# Side-chain swaps in an antibody against a bacterial drug:proton antiporter

Our target was a bacterial protein annotated as a drug:proton antiporter, possibly just one domain of it: MSQHPEITVRQIASDDELSACLDIRRVVFIDEQGVSEVEEMDGKEHICDHLIALDGDEAVATSRLNWLDGTKLKIQRVAVLKPYRGSGIGLKMIREAIRIGSERPGIGMVILEAQVSAIGFYEKIGFVAEGPVFMDAGIEHRLMTLPLD

We started from this antibody Fv, its heavy chain (HC) and light chain (LC) each numbered sequentially: VH: DVQLQESGPSLVKPSQTLSLTCSVTGDSISDDYWSWIRKFPGNRLEYMGYVNSAPNTYYNPSLKSRISITRDTSKNQYYLDLNSVTTEDTATYYCANASEEYWGQGTLVTVSA VL: DIVLTQSPATLSVTPGNSVSLSCRASQSVHDFLHWYQQKSHESPRLLIKFAKYLLSGIPSRFSGSGSGTDFTLSINSVETEDFGMYFCQQLTLRSITFGGGTKLEIK

The two are predicted to dock like this:
């Protein structure tokens, strides 16, 4: 019996899984970080793609994939439940997003707006921080980019 | 402030293609999802579809064989083409942004011989 | 396909009274349900998203509740400006559909 069961990361396959992803975002962004529901839930959930990280049948992490102008993939709403942080799930999820972006014709860039506290995590993956610090939902952020070749 | 405006013919004959333009000001269409919705006589609404930045489309399954939604980001416009219309396609046609907070005024299209 | 059934089809009310409008889904839509208002000669206006979250600028007398298959839009102390059509809309991965509407009219 494994103390660290293997985590599956994939795109969601149902509205049940979308609901589970939104519940994770509510815990992480609304409950823990104090983002308002209106700011967190911006109405784009059904028109974006979503990644889910599963511990068996239990959703433990998510991110939203927003496709821009036919040339970019924007990774948004990266959330890992607190007990699962520091276990490589976030990394696995971002790598899956990059893989999906690299496979779609026309996509030459992956971008994200990282909370300042998370910049180091994304830099280790290969993202580069650009531009000034800005506020989003009361939290400091920077744009980060990763070219796809 | 975002504004949307529908334009196109008010009368179309059966079997023809209905073509409408939505002109958007106050925001760029390249970074959002853009929808067409219609309202039939009798106040029934039907979501027709959207186009997004990717570009991906969603089409209502009831219209899938007849509908095309396209965009031109250089003109900041997106378009509806509905093929092979019948009198049952008579409706007021609206364009709207993805969150559906901003709508055009609507344009009545009558399909009649 | 997911069908949204709104009831009643017409609701007559004296201004100042409170009302509740029902939307029932043929299968669960979780909380992926929005409410719209459309007054005569106007475009539809989004009031509530995700069953219960009121958009900025919408009066606090409007509220929404429910999840799964049964949803309610409530208007506390109806004002004359509230008369018109009300529609629910579901946005699931399978489809995007509207309910048939409830007409709110003066008694």
């Amino acid at each position: 019996m494994s103390q660290h069961p293997e985590i599956t990361v994939r795109q969601i396959a149902s509205d049940d899984e979308l609901s589970a992803c939104l519940d994770i975002r509510r815990v992480v962004f609304i409950d823990e970080q104090g983002v308002s529901e209106v700011e967190e839930m911006d109405g784009k959930e059904h028109i974006c793609d979503h990644l889910i990280a599963l511990d068996g049948d239990e959703a433990v992490a998510t991110s939203r994939l927003n496709w821009l102008d036919g040339t970019k993939l924007k990774i948004q709403r990266v959330a890992v439940l607190k007990p699962y942080r520091g276990s490589g799930i976030g990394l696995k999820m971002i790598r899956e997003a990059i893989r999906i972006g690299s496979e779609r014709p026309g996509i030459g860039m992956v971008i994200l707006e990282a909370q300042v506290s998370a910049i180091g995590f994304y830099e280790k993956i290969g993202f580069v921080a650009e531009g000034p610090v800005f506020m989003d939902a009361g939290i400091e952020h920077r744009l980060m980019t990763l070219p796809l070749d | 402030d975002v504004q949307l405006q529908e334009s196109g013919p008010s009368l179309v004959k059966p079997s023809q293609t209905l073509s409408l333009t939505c002109s958007v000001t106050g925001d760029s269409i390249s970074d959002d999802y853009w929808s067409w919705i219609r309202k039939f006589p009798g106040n029934r609404l039907e979501y027709m579809g959207y186009v997004n930045s990717a570009p991906n489309t969603y089409y209502n399954p009831s219209l899938k064989s007849r509908i095309s939604i396209t965009r031109d980001t250089s003109k900041n416009q997106y378009y509806l083409d509905l093929n092979s219309v019948t009198t049952e396609d008579t409706a007021t046609y609206y364009c709207a942004n993805a969150s559906e907070e901003y709508w055009g005024q609507g344009t009545l299209v009558t399909v009649s011989a | 396909d997911i069908v949204l059934t709104q009831s009643p089809a017409t609701l007559s009310v004296t201004p100042g009274n409170s009302v509740s409008l029902s939307c029932r889904a043929s299968q669960s839509v979780h909380d992926f349900l929005h409410w719209y208002q459309q007054k005569s000669h106007e475009s539809p206006r989004l009031l509530i998203k995700f069953a219960k979250y009121l958009l900025s600028g919408i009066p606090s007398r409007f509220s929404g509740s429910g999840s799964g298959t049964d949803f309610t839009l409530s208007i506390n102390s109806v004002e004359t400006e509230d008369f018109g059509m009300y529609f629910c809309q579901q946005l699931t991965l399978r489809s995007i559909t509207f309910g048939g509407g409830t007409k709110l009219e003066i008694k």

Every structure and binding effect you will meet here was computed, and none was measured.

## Step 1: LC H30T

Let's begin with LC H30, in CDR-L1, which lay against target D15, D16 and S19 and hydrogen-bonded to D16. Swapping it for threonine yielded a looser predicted binder, so the starting sequence remained the working design.

Threonine still touched both aspartates but lost the hydrogen bond and S19, while a few contacts shifted elsewhere. It was probably too short to cover this stretch of helix.

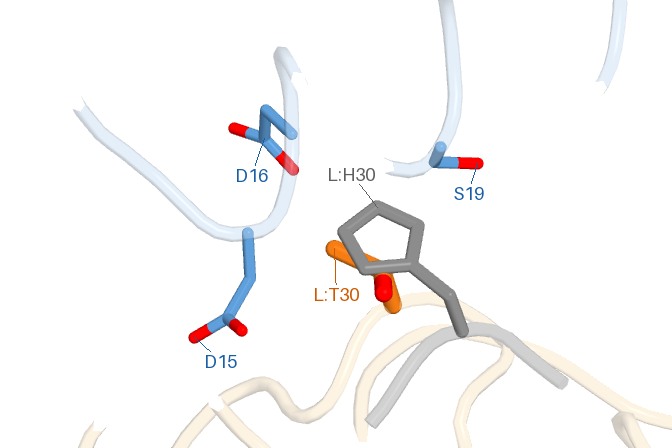
LC H30T beside target D15, D16 and S19, with the old side chain gray, the new one orange and target residues blue. Each close-up shows one of several predicted models, with close polar atoms joined by dashes; the description keeps to bonds found in a majority of the models.

## Step 2: HC A54S

In CDR-H2, HC A54 rested on target W67. With serine there, predicted binding persisted essentially unchanged, and we kept alanine.

Serine only grazed target W67, G70 and R104, and neighboring HC S53 let go of target L68. A small hydroxyl apparently fitted but added nothing useful.

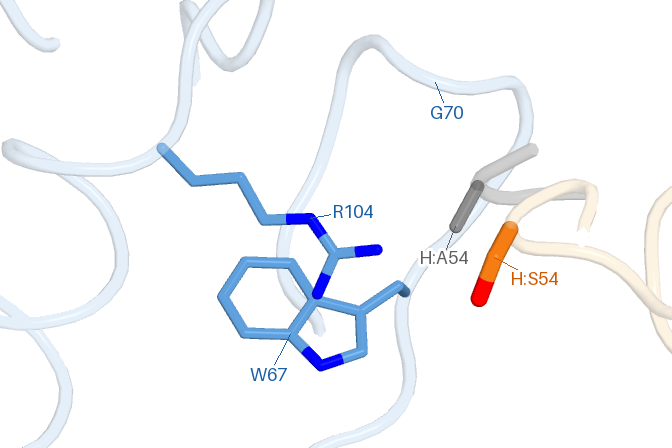
HC A54S with target W67, G70 and R104.

## Step 3: HC N56Y + LC T92H

HC N56 brushed target W67 and R104, while LC T92, in CDR-L3, sat against target D15. With both swapped, the binder was predicted to underperform the working design by a wide margin.

No reliable pose emerged. Either larger ring might have crowded the interface, but we could not tell which mattered.

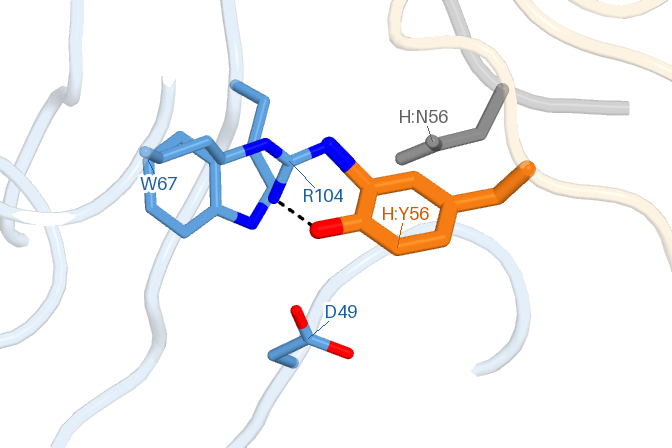
HC N56Y with target D49, W67 and R104.

## Step 4: LC Y53Q

Over in CDR-L2, LC Y53 leaned on target E37. With glutamine in place, predicted binding was far weaker than for the working design.

The model could not place this variant with confidence. Glutamine can still hydrogen-bond, so the missing ingredient was plausibly tyrosine's broad, rigid ring.

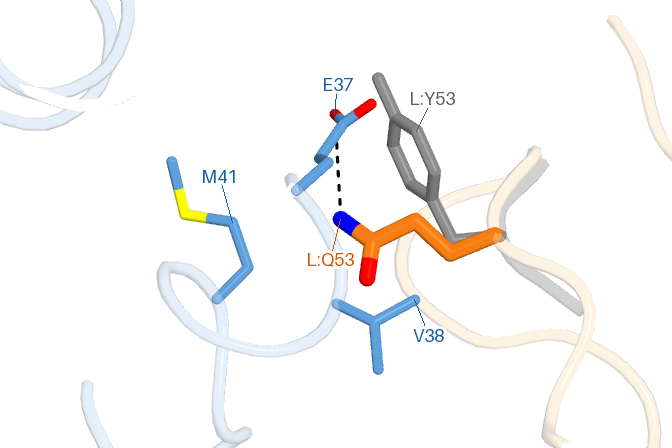
LC Y53Q with target E37, V38 and M41.

## Step 5: HC A54N + LC D31S

Here HC A54, against target W67, changed together with LC D31, which formed a salt bridge to target R26. For predicted binding, the pair was strongly detrimental.

There was no dependable complex to inspect. Serine cannot supply the charge for that bridge, a tempting explanation, but the bulkier asparagine could also have contributed.

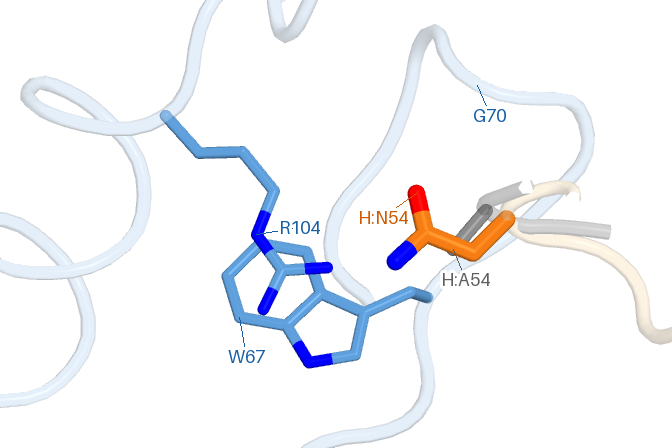
HC A54N with target W67, G70 and R104.

## Step 6: HC Y50F

HC Y50, in CDR-H2, packed against target I47. Removing its hydroxyl yielded a binder predicted to be equivalent to the working design, and tyrosine stayed.

Phenylalanine held the same contact, and HC S30 settled against target D69. The ring seemed to do the work, as you might expect opposite a hydrophobic isoleucine.

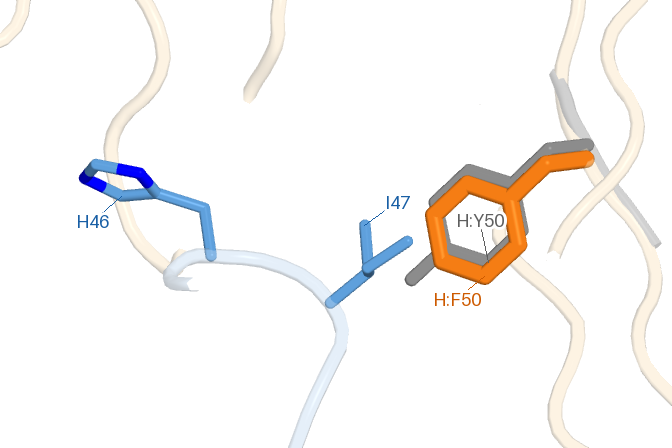
HC Y50F with target H46 and I47.

## Step 7: HC A54N + LC F32Y

This step paired the swap at HC A54, target W67's neighbor, with one at LC F32, whose ring covered target D15, L18, S19 and L22. When both were applied, predicted binding weakened sharply.

We got no trustworthy pose. A hydroxyl pressed among leucines could be costly, though HC A54N remained a suspect too.

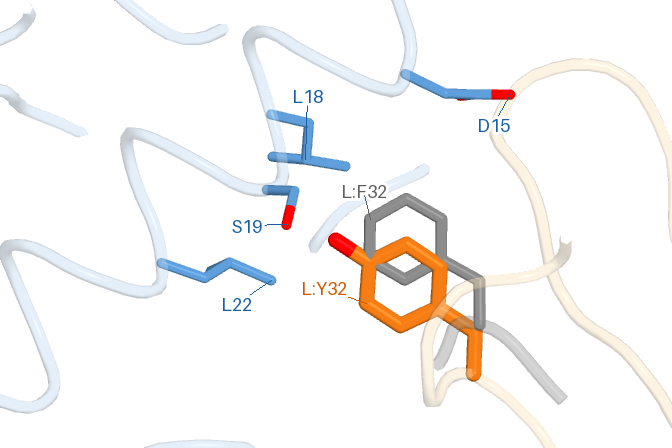
LC F32Y with target D15, L18, S19 and L22.

## Step 8: HC S30N + LC F32Y

HC S30, in CDR-H1, only skimmed target D69, and LC F32 lay on the helical patch we just saw. This double variant was predicted to fall far short of the working design.

Its placement was also uncertain. Two poor results now shared LC F32Y, suggesting that the patch disliked the hydroxyl, although that swap was never tested alone.

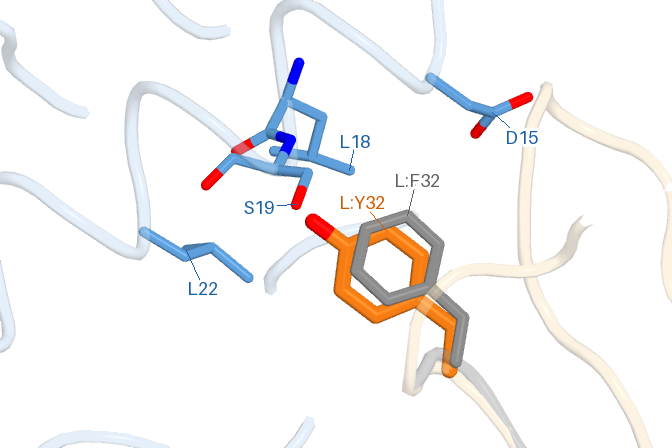
LC F32Y with target D15, L18, S19 and L22, the variant laid onto the earlier design's pose.

## Step 9: LC F50E

LC F50, in CDR-L2, lay against target M41. With glutamate there, modelled binding was much weaker than for the working design.

No convincing pose was found. Methionine favors a nonpolar partner, and a carboxylate may also have been repelled by nearby target D42 and E45.

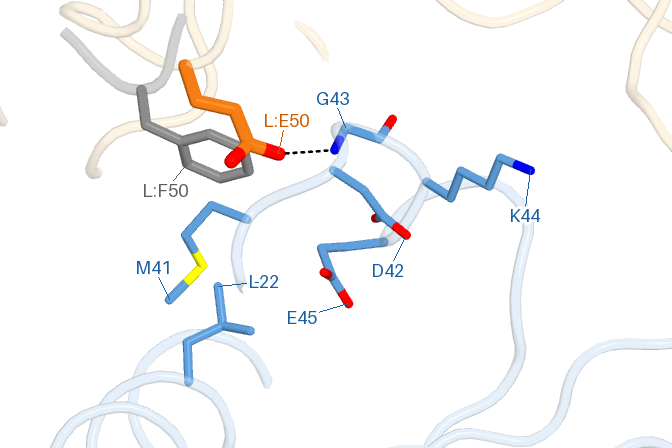
LC F50E with target L22 and the M41 to E45 segment.

## Step 10: HC A98E

Now to CDR-H3, where HC A98 made only glancing contact with target I47. For predicted binding, glutamate was beneficial, and this variant became the working design.

Curiously, the glutamate had no steady target contact. Instead, HC D32 met target K44, and HC Y33 and Y50 reached target H46, while HC S53 lost target L68 and LC L93 lost target S14. The benefit was probably indirect, perhaps a small shift in how the antibody sat.

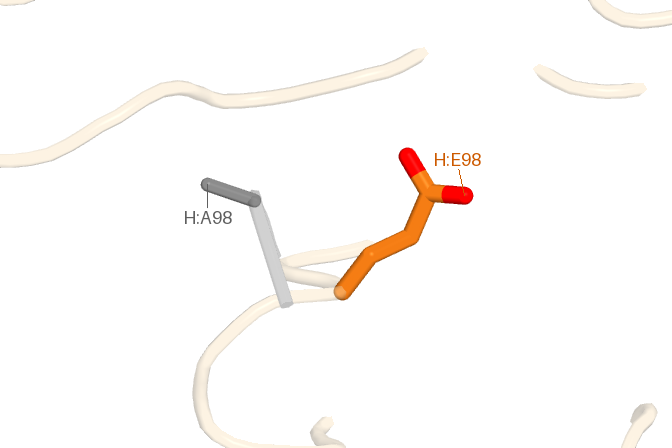
HC A98E, with the old binder laid onto the new pose and no target residue close enough to draw.

## Step 11: HC A54S + LC K49Y

By now HC A54 made a backbone hydrogen bond with target G70. LC K49, a framework residue, touched target V38 and hydrogen-bonded to the backbone of target M41. Swapping both yielded a far looser predicted binder, which we set aside.

The pose was unresolved. HC A54S alone had been neutral in the earlier background, so suspicion fell on LC K49Y: a stiff ring could hardly copy lysine's flexible reach to the backbone.

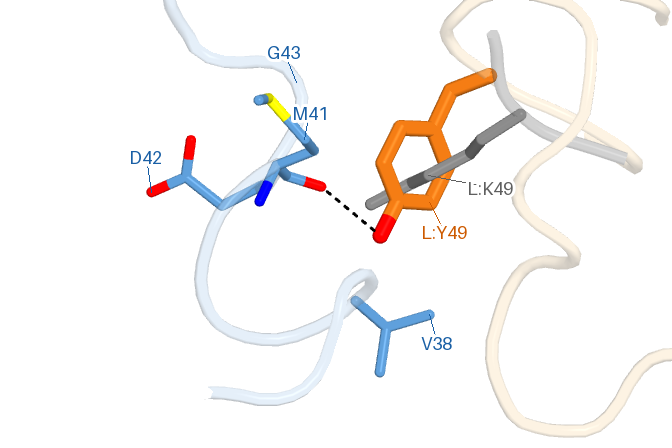
LC K49Y with target V38, M41, D42 and G43.

## Step 12: HC N52Q

HC N52, in CDR-H2, nestled against target I47. When it became glutamine, predicted binding weakened drastically.

The model offered no credible arrangement. Both side chains end in an amide, so the extra methylene probably overfilled the space or misplaced that group.

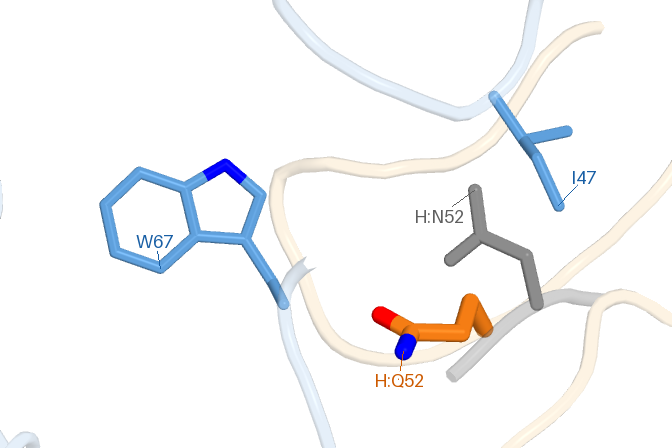
HC N52Q with target I47 and W67.

## Step 13: LC L91I

In CDR-L3, LC L91 packed against target H46. With isoleucine, the binder was predicted to outperform the working design, and we carried the swap forward.

The contact with target H46 remained, and HC D31 no longer sat close to the like-charged target D69. Different branching may have improved the fit, but the contacts alone did not explain the gain.

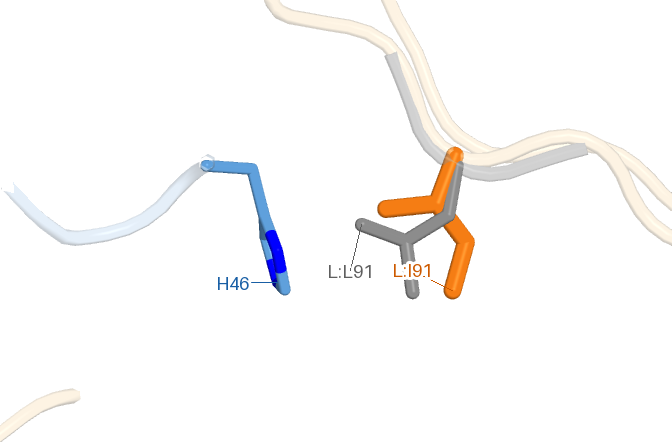
LC L91I with target H46.

## Step 14: HC S99A + HC E101D

Back in CDR-H3, HC S99 touched target K44, while HC E101 had no steady target partner. With both swaps in place, predicted binding was stronger, and both entered the working design.

The alanine lay against target G43 and K44, and the aspartate made no lasting contact. HC Y33 and E100 now packed on target K44 as HC D32 stopped doing so, and HC D31 reached target L68. A snugger fit around the lysine was plausible, though neither swap could be credited alone.

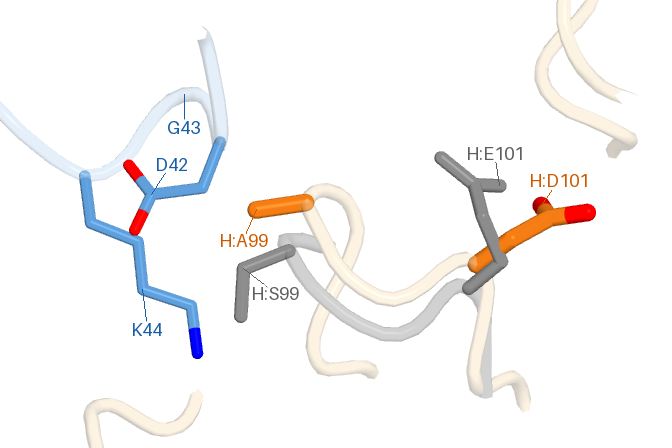
HC S99A + HC E101D with target D42, G43 and K44.

## Step 15: HC E100R + LC T92Q

HC E100 packed on target K44 and formed a salt bridge with it, and LC T92 rested on target D15. For predicted binding, this pair was severely detrimental, so the working design stood.

Glutamine gained a hydrogen bond to target D15, and HC N52 gained one to the backbone of target I47. But arginine merely brushed target D42, and target K44 lost both its salt bridges, to HC D32 and E100, plus its packing with HC Y33 and A99. The charge reversal was the likelier cause, though it was not isolated.

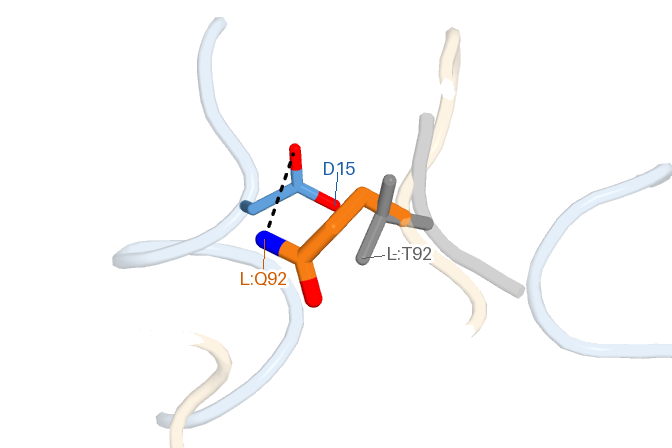
LC T92Q with target D15.

## What this target wanted

The best design came from step 14 and carried HC A98E + HC S99A + HC E101D + LC L91I: VH: DVQLQESGPSLVKPSQTLSLTCSVTGDSISDDYWSWIRKFPGNRLEYMGYVNSAPNTYYNPSLKSRISITRDTSKNQYYLDLNSVTTEDTATYYCANEAEDYWGQGTLVTVSA VL: DIVLTQSPATLSVTPGNSVSLSCRASQSVHDFLHWYQQKSHESPRLLIKFAKYLLSGIPSRFSGSGSGTDFTLSINSVETEDFGMYFCQQITLRSITFGGGTKLEIK

Its modelled interface was confident, and it was predicted to bind far better than the starting antibody.

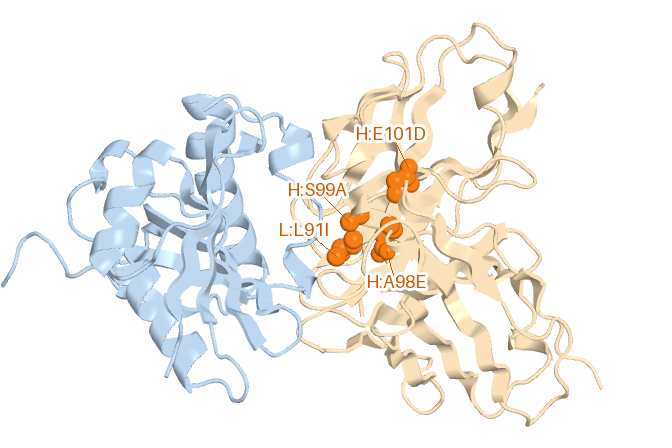
The final complex, with the target pale blue, the binder pale orange and side chains that differ from the start as orange spheres.

So what should you take away? Around target K44, the predictions favored acidic partners at HC D32 and E100, with a small HC A99 beside them and HC E98 helping indirectly. Target H46 and I47 took aromatic rings at HC 33 and 50, supported by a short HC N52 and a branched LC I91. HC S53 and A54 hydrogen-bonded to the backbone at target W67, D69 and G70.

On the other side, the target helix from D15 to R26 was held by LC H30's hydrogen bond, LC F32's nonpolar ring, LC L93's packing and salt bridges from LC D31 and R94. Near target E37 to M41, the predictions favored rings at LC F50 and Y53, and probably the lysine at LC 49.

They argued against shortening LC H30, lengthening HC N52, or trading the CDR-L2 rings for glutamate or glutamine. More tentatively, since these swaps came in pairs, they discouraged a hydroxyl on LC F32, losing the charge at LC D31, and a positive side chain facing target K44.